The target is a DUF3876 domain-containing protein from Bacteroidales.

Target sequence: MFRTGNGTDHKIVSWLDFSLRDITGRWVSPEGAPGVRIFRNEARKNGGLWLELTYNNPQAVYSRPVKEVFGVRYFDLYGRVEIAYDGEREILLLSDYGEYIREEEPRITENQ

Starting minibinder: SEKEREIQKNLPLVASYLIKEFAKFLKPGINILRAIAFYDKKTDRIIFLVQTDNGEEYQYSVKAKKFLKIGKELREALSQ

This is the structural model for those sequences.
Amino acid sequence: MFRTGNGTDHKIVSWLDFSLRDITGRWVSPEGAPGVRIFRNEARKNGGLWLELTYNNPQAVYSRPVKEVFGVRYFDLYGRVEIAYDGEREILLLSDYGEYIREEEPRITENQ
Amino acid sequence: SEKEREIQKNLPLVASYLIKEFAKFLKPGINILRAIAFYDKKTDRIIFLVQTDNGEEYQYSVKAKKFLKIGKELREALSQ
């Protein structure tokens, strides 16, 4: 039975209609999942959006194009990993990796 | 209207698909107890309400135009 009325709020998820431009940048998992960078590939004329996963132990970097099939945004890395975005909390969600918080840009290399 | 009728025709297929796909964002072991989807004419969106067995309630939506596009794509994939 759905609870309706006063005092109960639904969690709102912007899954199917967020703009892909809203998710570019660097993202870090508070739970230790691999770091994520999402960027537009400017090396090609219609390069599209790409996602880069960075593992730290052992060091490895994977890059995959962001795709959309049947309205769902995802990338392929050992299976289909779906992408959602909670714009109000500014949280990126990856179906296999959990929640991510945006990392401020630029990072460590700015002055050092 | 013809648009509303088209939306209703697509509800069983497309809503089922989107509810199942939404479950992939839930933590392992958490299941959907109940889900409903309906067209909200005021916003021109299909609204999804999902209740999970850990007591959480979720809402998401999709514009009617995108909903119908997904329906077209799903039907094309199923029909070969």
């Amino acid at each position: 039975m759905f609870r309706t009325g006063n005092g109960t709020d639904h969690k709102i998820v912007s899954w199917l209609d967020f703009s892909l431009r809203d998710i570019t940048g660097r993202w870090v998992s508070p739970e230790g999942a691999p770091g994520v960078r999402i960027f537009r590939n400017e090396a090609r004329k219609n390069g599209g959006l790409w996602l880069e996963l960075t593992y730290n132990n052992p060091q490895a970097v994977y890059s995959r194009p962001v795709k959309e099939v049947f309205g769902v945004r995802y990338f392929d890395l050992y299976g289909r990993v779906e992408i959602a975005y909670d714009g109000e909390r500014e949280i990126l969600l990856l179906s296999d990796y959990g929640e991510y918080i945006r990392e401020e840009e630029p990072r460590i290399t700015e002055n050092q | 209207s013809e648009k509303e009728r088209e939306i209703q025709k697509n509800l069983p297929l497309v809503a089922s698909y989107l509810i199942k796909e939404f479950a992939k964002f839930l933590k392992p072991g958490i299941n959907i107890l109940r889900a409903i989807a309906f067209y909200d004419k005021k916003t021109d969106r299909i609204i999804f309400l999902v209740q999970t067995d850990n007591g959480e309630e979720y809402q998401y939506s999709v514009k009617a135009k995108k909903f119908l596009k997904i329906g077209k794509e799903l039907r094309e994939a199923l029909s070969q």

All structures and changes in binding described here are computational predictions, and none was checked by experiment.

The first design swapped the binder's Val50 to Trp and Glu57 to Asn. Val50 had only grazed the target's Phe2, while Glu57 made a salt bridge with the target's Arg3, lay against His10 and paired backbones with Lys11. The design scored far below the starting binder, which remained the working design. No reliable binding arrangement emerged, and either the added bulk or the lost charge could have been responsible.

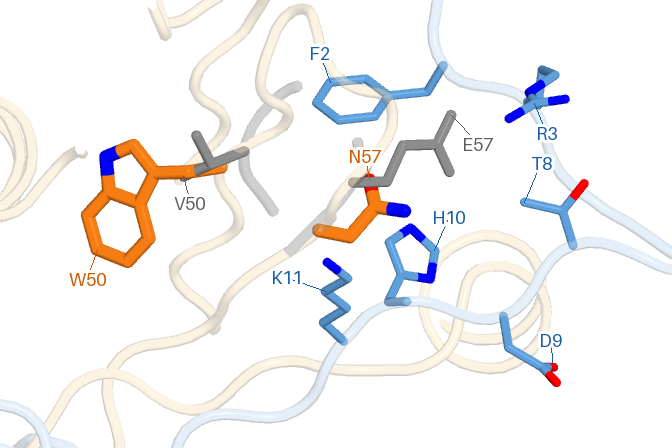
Val50 to Trp and Glu57 to Asn near the target's Phe2, Arg3, His10 and Lys11, with old side chains gray, new ones orange and target residues blue. These views use one predicted model apiece and draw its polar contacts as dashes; the discussion ignores those that don't recur across predictions.

Next came Leu18 to Gln and Glu73 to Arg, one in each binder helix. Leu18 had rested on the target's Trp15 and Leu16, and Glu73 on its Phe70. This pair scored far below the working design, with no dependable pose. A polar amide may have suited the greasy patch poorly, though its effect was not separated from the charge reversal.

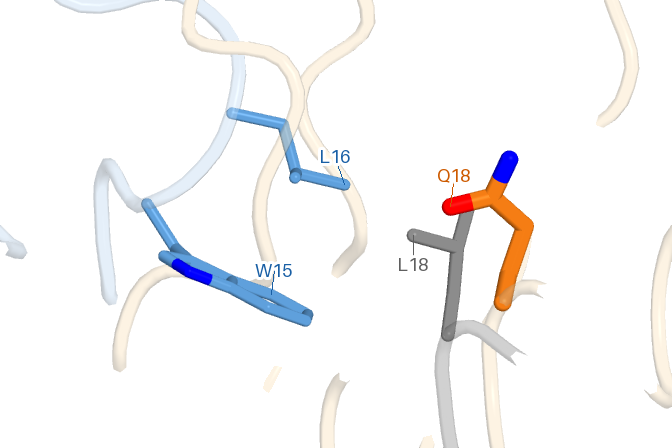
Leu18 to Gln beside the target's Trp15 and Leu16.

Leu18 to Lys then changed the same contact with the target's Trp15 and Leu16 on its own. The design scored far below the working one and could not be placed with confidence. Burying a charge is costly, so both results at position 18 suggested a need for a hydrophobic side chain.

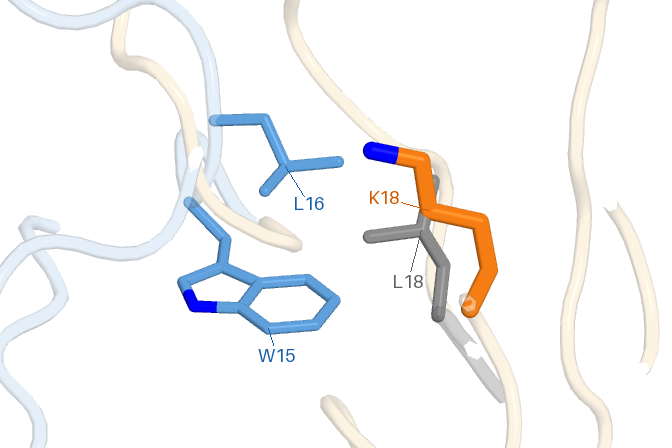
Leu18 to Lys beside the target's Trp15 and Leu16.

Tyr17 to Ile and Tyr58 to Glu replaced two binder rings, the first lying on the target's Phe70 and Val72, the second on its Lys11. Together they scored far below the working design, leaving the pose uncertain. Losing either broad aromatic surface might have explained it.

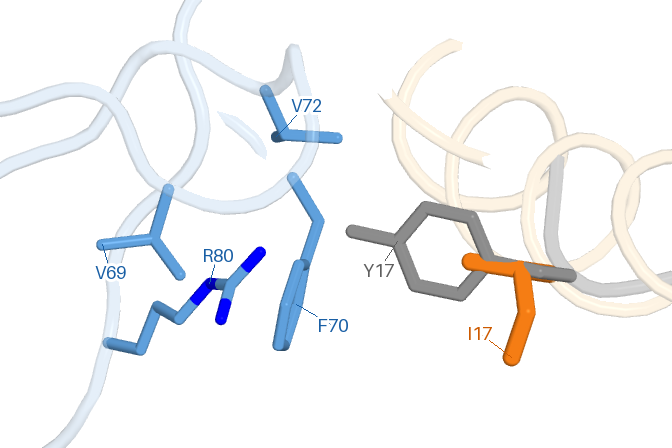
Tyr17 to Ile near the target's Phe70 and Val72.

Glu57 to Val, made alone, altered the binder strand where it met the target's Arg3, His10 and Lys11. It scored far below the working design and gave no convincing complex. Valine favors strands but cannot form a salt bridge, so the link to Arg3 may have mattered in this setting.

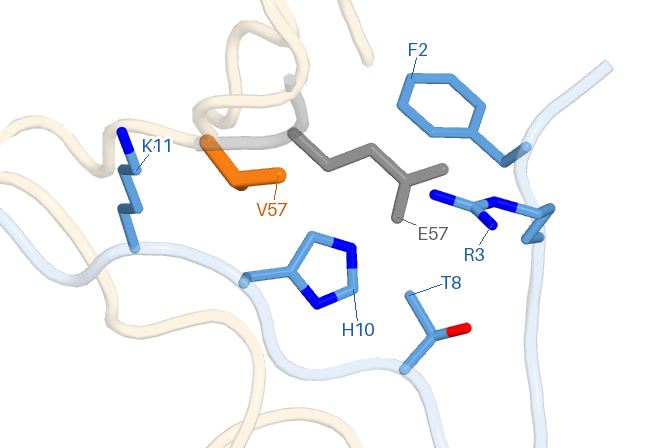
Glu57 to Val near the target's Arg3, His10 and Lys11.

The binder's Gln51, which lay against the target's Phe2, was swapped to Leu. The result scored far below the working design, without a trustworthy pose. Leucine would seem a natural partner for phenylalanine, and the contacts did not explain the drop.

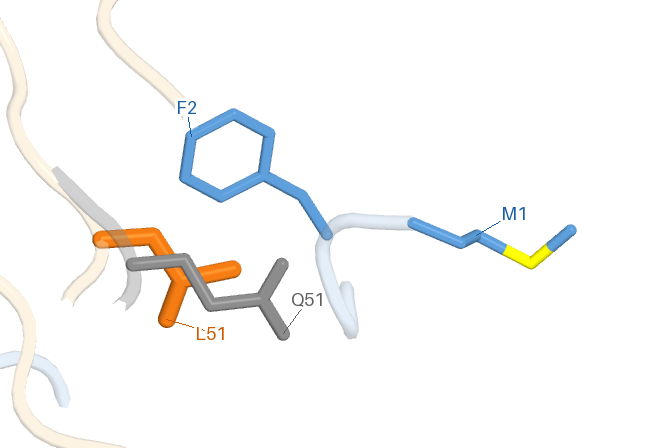
Gln51 to Leu beside the target's Met1 and Phe2.

Arg34 to Glu reversed the charge of a binder residue that leaned on the target's Met1 and Phe2. This design scored about level with the working design and was not kept. Glu34 made no lasting contact, and the binder's Lys66 lost a hydrogen bond to the target's Gly71 backbone. Arginine's packing here apparently contributed little.

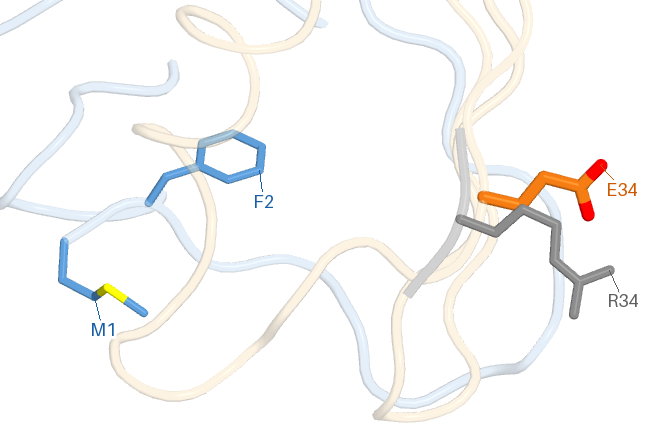
Arg34 to Glu near the target's Met1 and Phe2.

Another design combined Glu57 to Val with Lys63 to Ser in the same binder strand. Glu57 had contacted the target's Arg3, His10 and Lys11, whereas Lys63 had no consistent partner. The combination scored far above the working design and took its place. Ser63 hydrogen-bonded to the target's Asp17 through both backbone and side chain. Val57 settled against Phe2 and paired backbones with His10 instead of Lys11, suggesting that the strands had shifted alignment. Since Val57 alone had fared badly, Ser63 made the difference, perhaps by anchoring the strand's other end. Serine was never tried alone, so valine's share remained unknown.

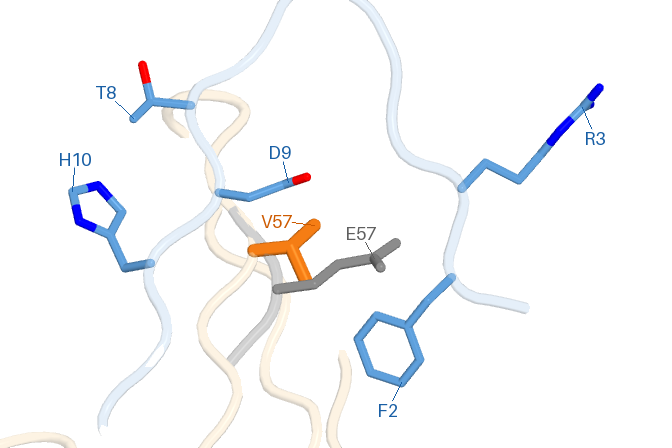
Glu57 to Val near the target's Phe2, Arg3 and His10.

With both swaps carried forward, Lys24 to Arg modified the binder's salt bridge to the target's Glu82. It scored far below the new working design. Arg24 kept the bridge and added a hydrogen bond to the target's Arg80 backbone, but the binder's Tyr17 and Glu56 lost theirs to the Phe70 backbone and His10. The local gain may have come at the cost of fit elsewhere.

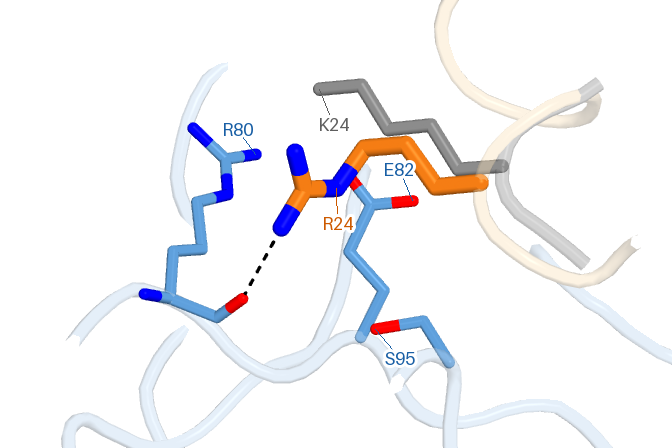
Lys24 to Arg near the target's Arg80, Glu82 and Ser95.

Phe25 to Tyr and Tyr60 to Phe added one hydroxyl to the binder and removed another. Phe25 had nestled among the target's Trp15, Glu82, Ile83, Ala84, Leu93, Leu94 and Ser95, while Tyr60 touched Ile12 and Trp15. The design scored far below the working one, and its placement was unresolved. A hydroxyl crowding Phe25's pocket was a plausible cause, but neither swap was isolated.

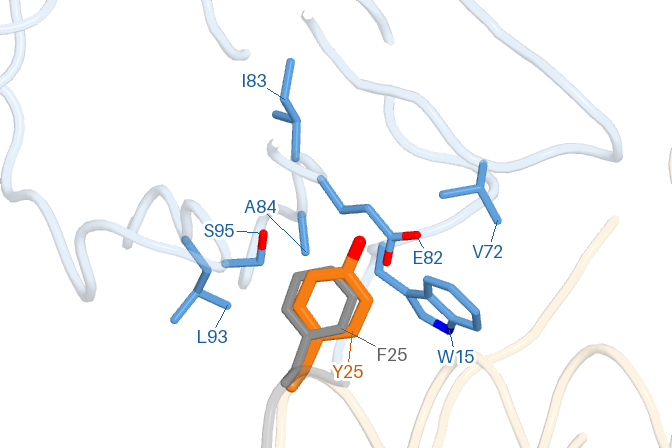
Phe25 to Tyr among the target's Trp15, Ile83, Ala84 and Leu93.

Glu56 to Asp was paired with Lys66 to Leu. The binder's Glu56 had touched the target's Thr8 and hydrogen-bonded to His10, and its Lys66 had bonded to the Leu16 backbone and formed a salt bridge with Glu68. These swaps scored far below the working design, yielding no credible pose. Aspartate has less reach and leucine cannot make lysine's polar bonds, so either could have hurt.

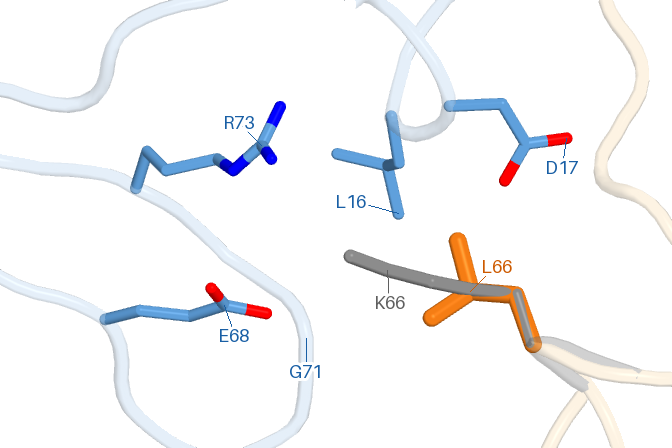
Lys66 to Leu near the target's Leu16, Glu68 and Gly71.

Val62 to Ile added one carbon where the binder just brushed the target's Trp15, Leu16 and Asp17. The design scored far below the working one. Ile62 did pack against Leu16, but the binder lost hydrogen bonds from Glu56 and Val57 to His10, and from Tyr17 to Phe70. The extra bulk may have nudged the strand out of position.

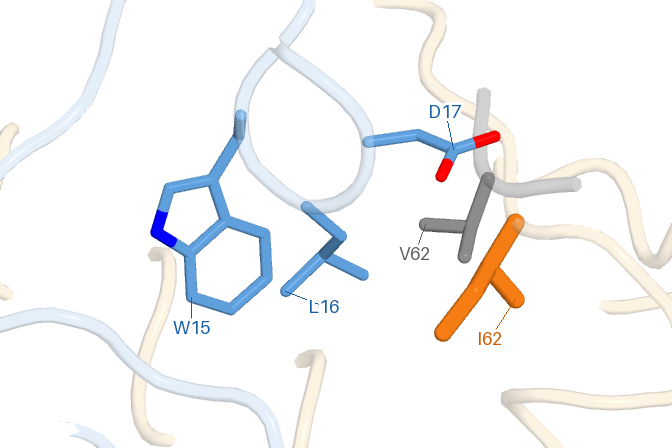
Val62 to Ile beside the target's Trp15, Leu16 and Asp17.

Glu56 to Arg and Glu73 to Gly removed two binder acids, one contacting the target's Thr8 and His10, the other its Phe70. This design scored far below the working design, and no clear pose was found. Arginine may have disrupted the His10 bond, or glycine may have loosened the helix while giving up packing.

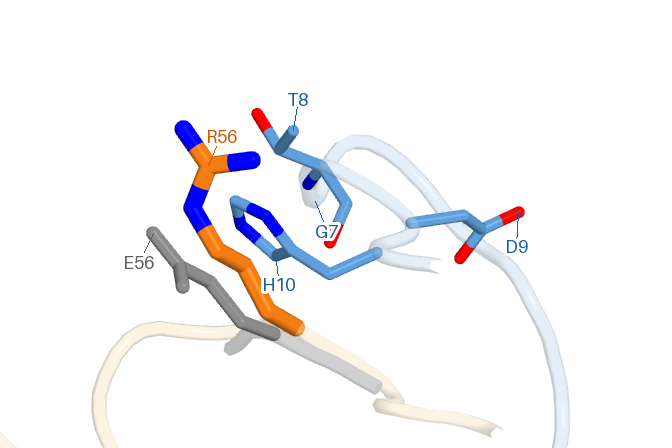
Glu56 to Arg near the target's Thr8, Asp9 and His10.

The binder's Glu21 lay on the target's Trp15 and Val72, close to the like-charged Glu82, and was swapped to Met. The design scored above the working one and replaced it. Met21 kept the Val72 contact, and the binder's Lys24 now packed against Glu82, although Phe25 lost touch with Trp15. A neutral, greasy chain probably relieved repulsion while suiting the valine.

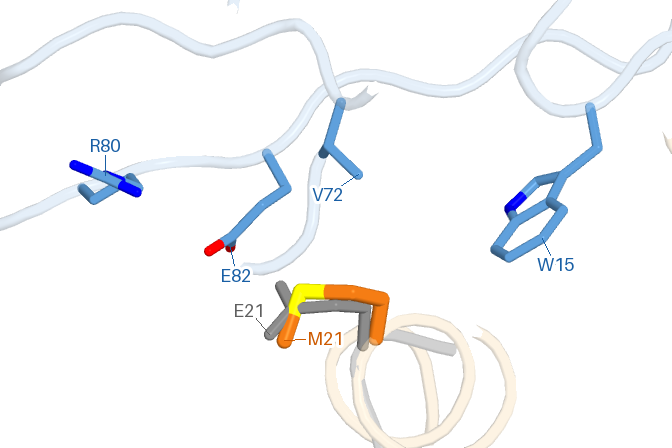
Glu21 to Met near the target's Trp15, Val72 and Glu82.

Ile70 to Trp enlarged a binder helix residue that sat against the target's Phe70 and Gly71. It scored far below the working design, with no well-defined complex. The double ring was probably too large for such a close approach to the target's loop.

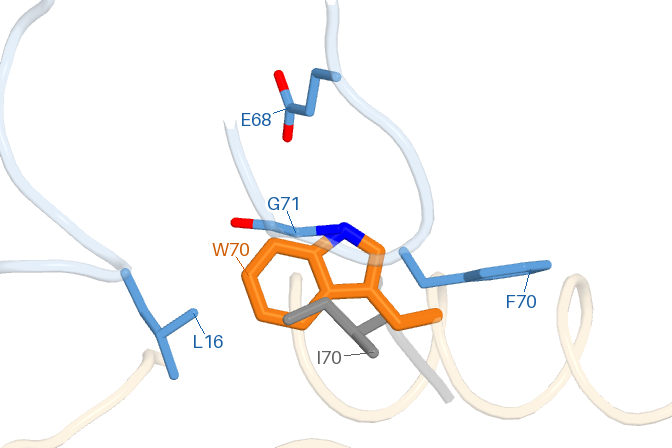
Ile70 to Trp beside the target's Phe70 and Gly71.

Lys24 to Arg was then made with Met21 present, at a point where the binder's lysine both packed and formed a salt bridge with the target's Glu82. The design scored above the working one and was adopted. Arg24 bridged the target's Glu82 and Asp96 and hydrogen-bonded to Ser95 and the Arg80 backbone, although the binder's Ser63 lost its side-chain bond to Asp17. Only position 21 distinguished this from the earlier arginine design. Glu21, one helical turn away, may have diverted the arginine or held it in a less useful position.

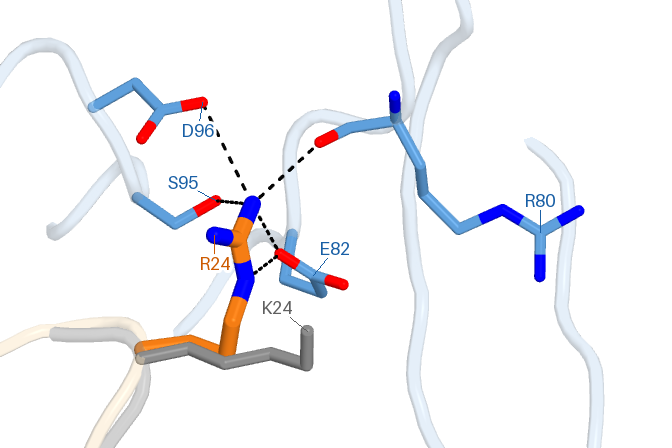
Lys24 to Arg among the target's Arg80, Glu82, Ser95 and Asp96.

Tyr60 to Gln replaced a binder ring that rested on the target's Trp15. It scored about even with the working design, which stayed unchanged. Gln60 touched the target's Val13 and Trp15 and hydrogen-bonded to the Trp15 backbone, while the binder's Leu18 and Phe22 each lost a packing contact. Gains and losses seemingly cancelled.

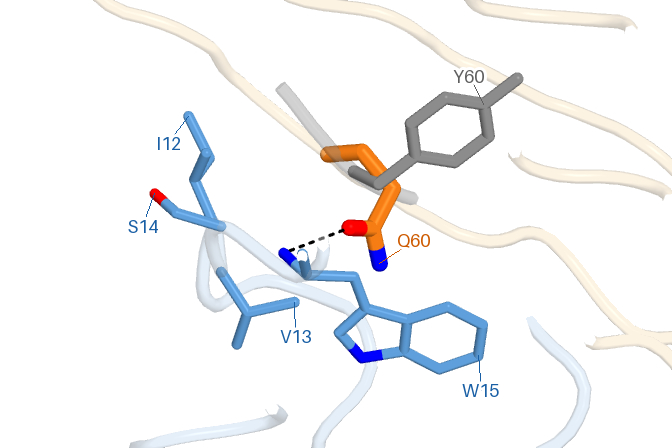
Tyr60 to Gln near the target's Val13 and Trp15.

The best design overall carried Glu21 to Met, Lys24 to Arg, Glu57 to Val and Lys63 to Ser. It scored far above the starting binder, with a confidently predicted interface.

Final sequence: SEKEREIQKNLPLVASYLIKMFARFLKPGINILRAIAFYDKKTDRIIFLVQTDNGEVYQYSVSAKKFLKIGKELREALSQ

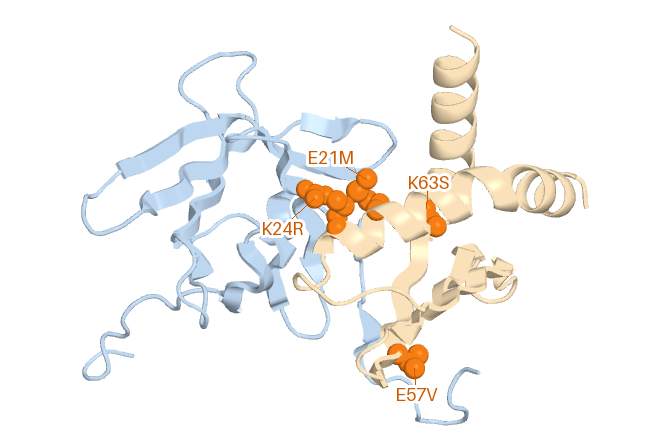
The final complex, with the target pale blue, the binder pale orange and the changed side chains as orange spheres.

For this target, the predictions favor a binder strand that pairs backbones with the target's Asp9, His10 and Ile12, with Val57 accompanied by Ser63 near the target's Asp17. On the binder's first helix, they favor hydrophobic Leu18 and Phe22 against the target's Trp15, Phe25 in the pocket around Ala84 and Leu93, and neutral Met21 together with Arg24, which reaches Glu82 and Asp96. The binder's Tyr17 and Ile70 cover the target's Phe70, and Lys66 supplies a charge for Glu68, though Tyr17 and Lys66 were only changed in pairs.

Positions 34 and 60 appear more forgiving. The predictions argue against a charge at 18, an acid at 21, leucine at 51 and extra bulk at 62 or 70, and against using Val57 without Ser63 or Arg24 without Met21.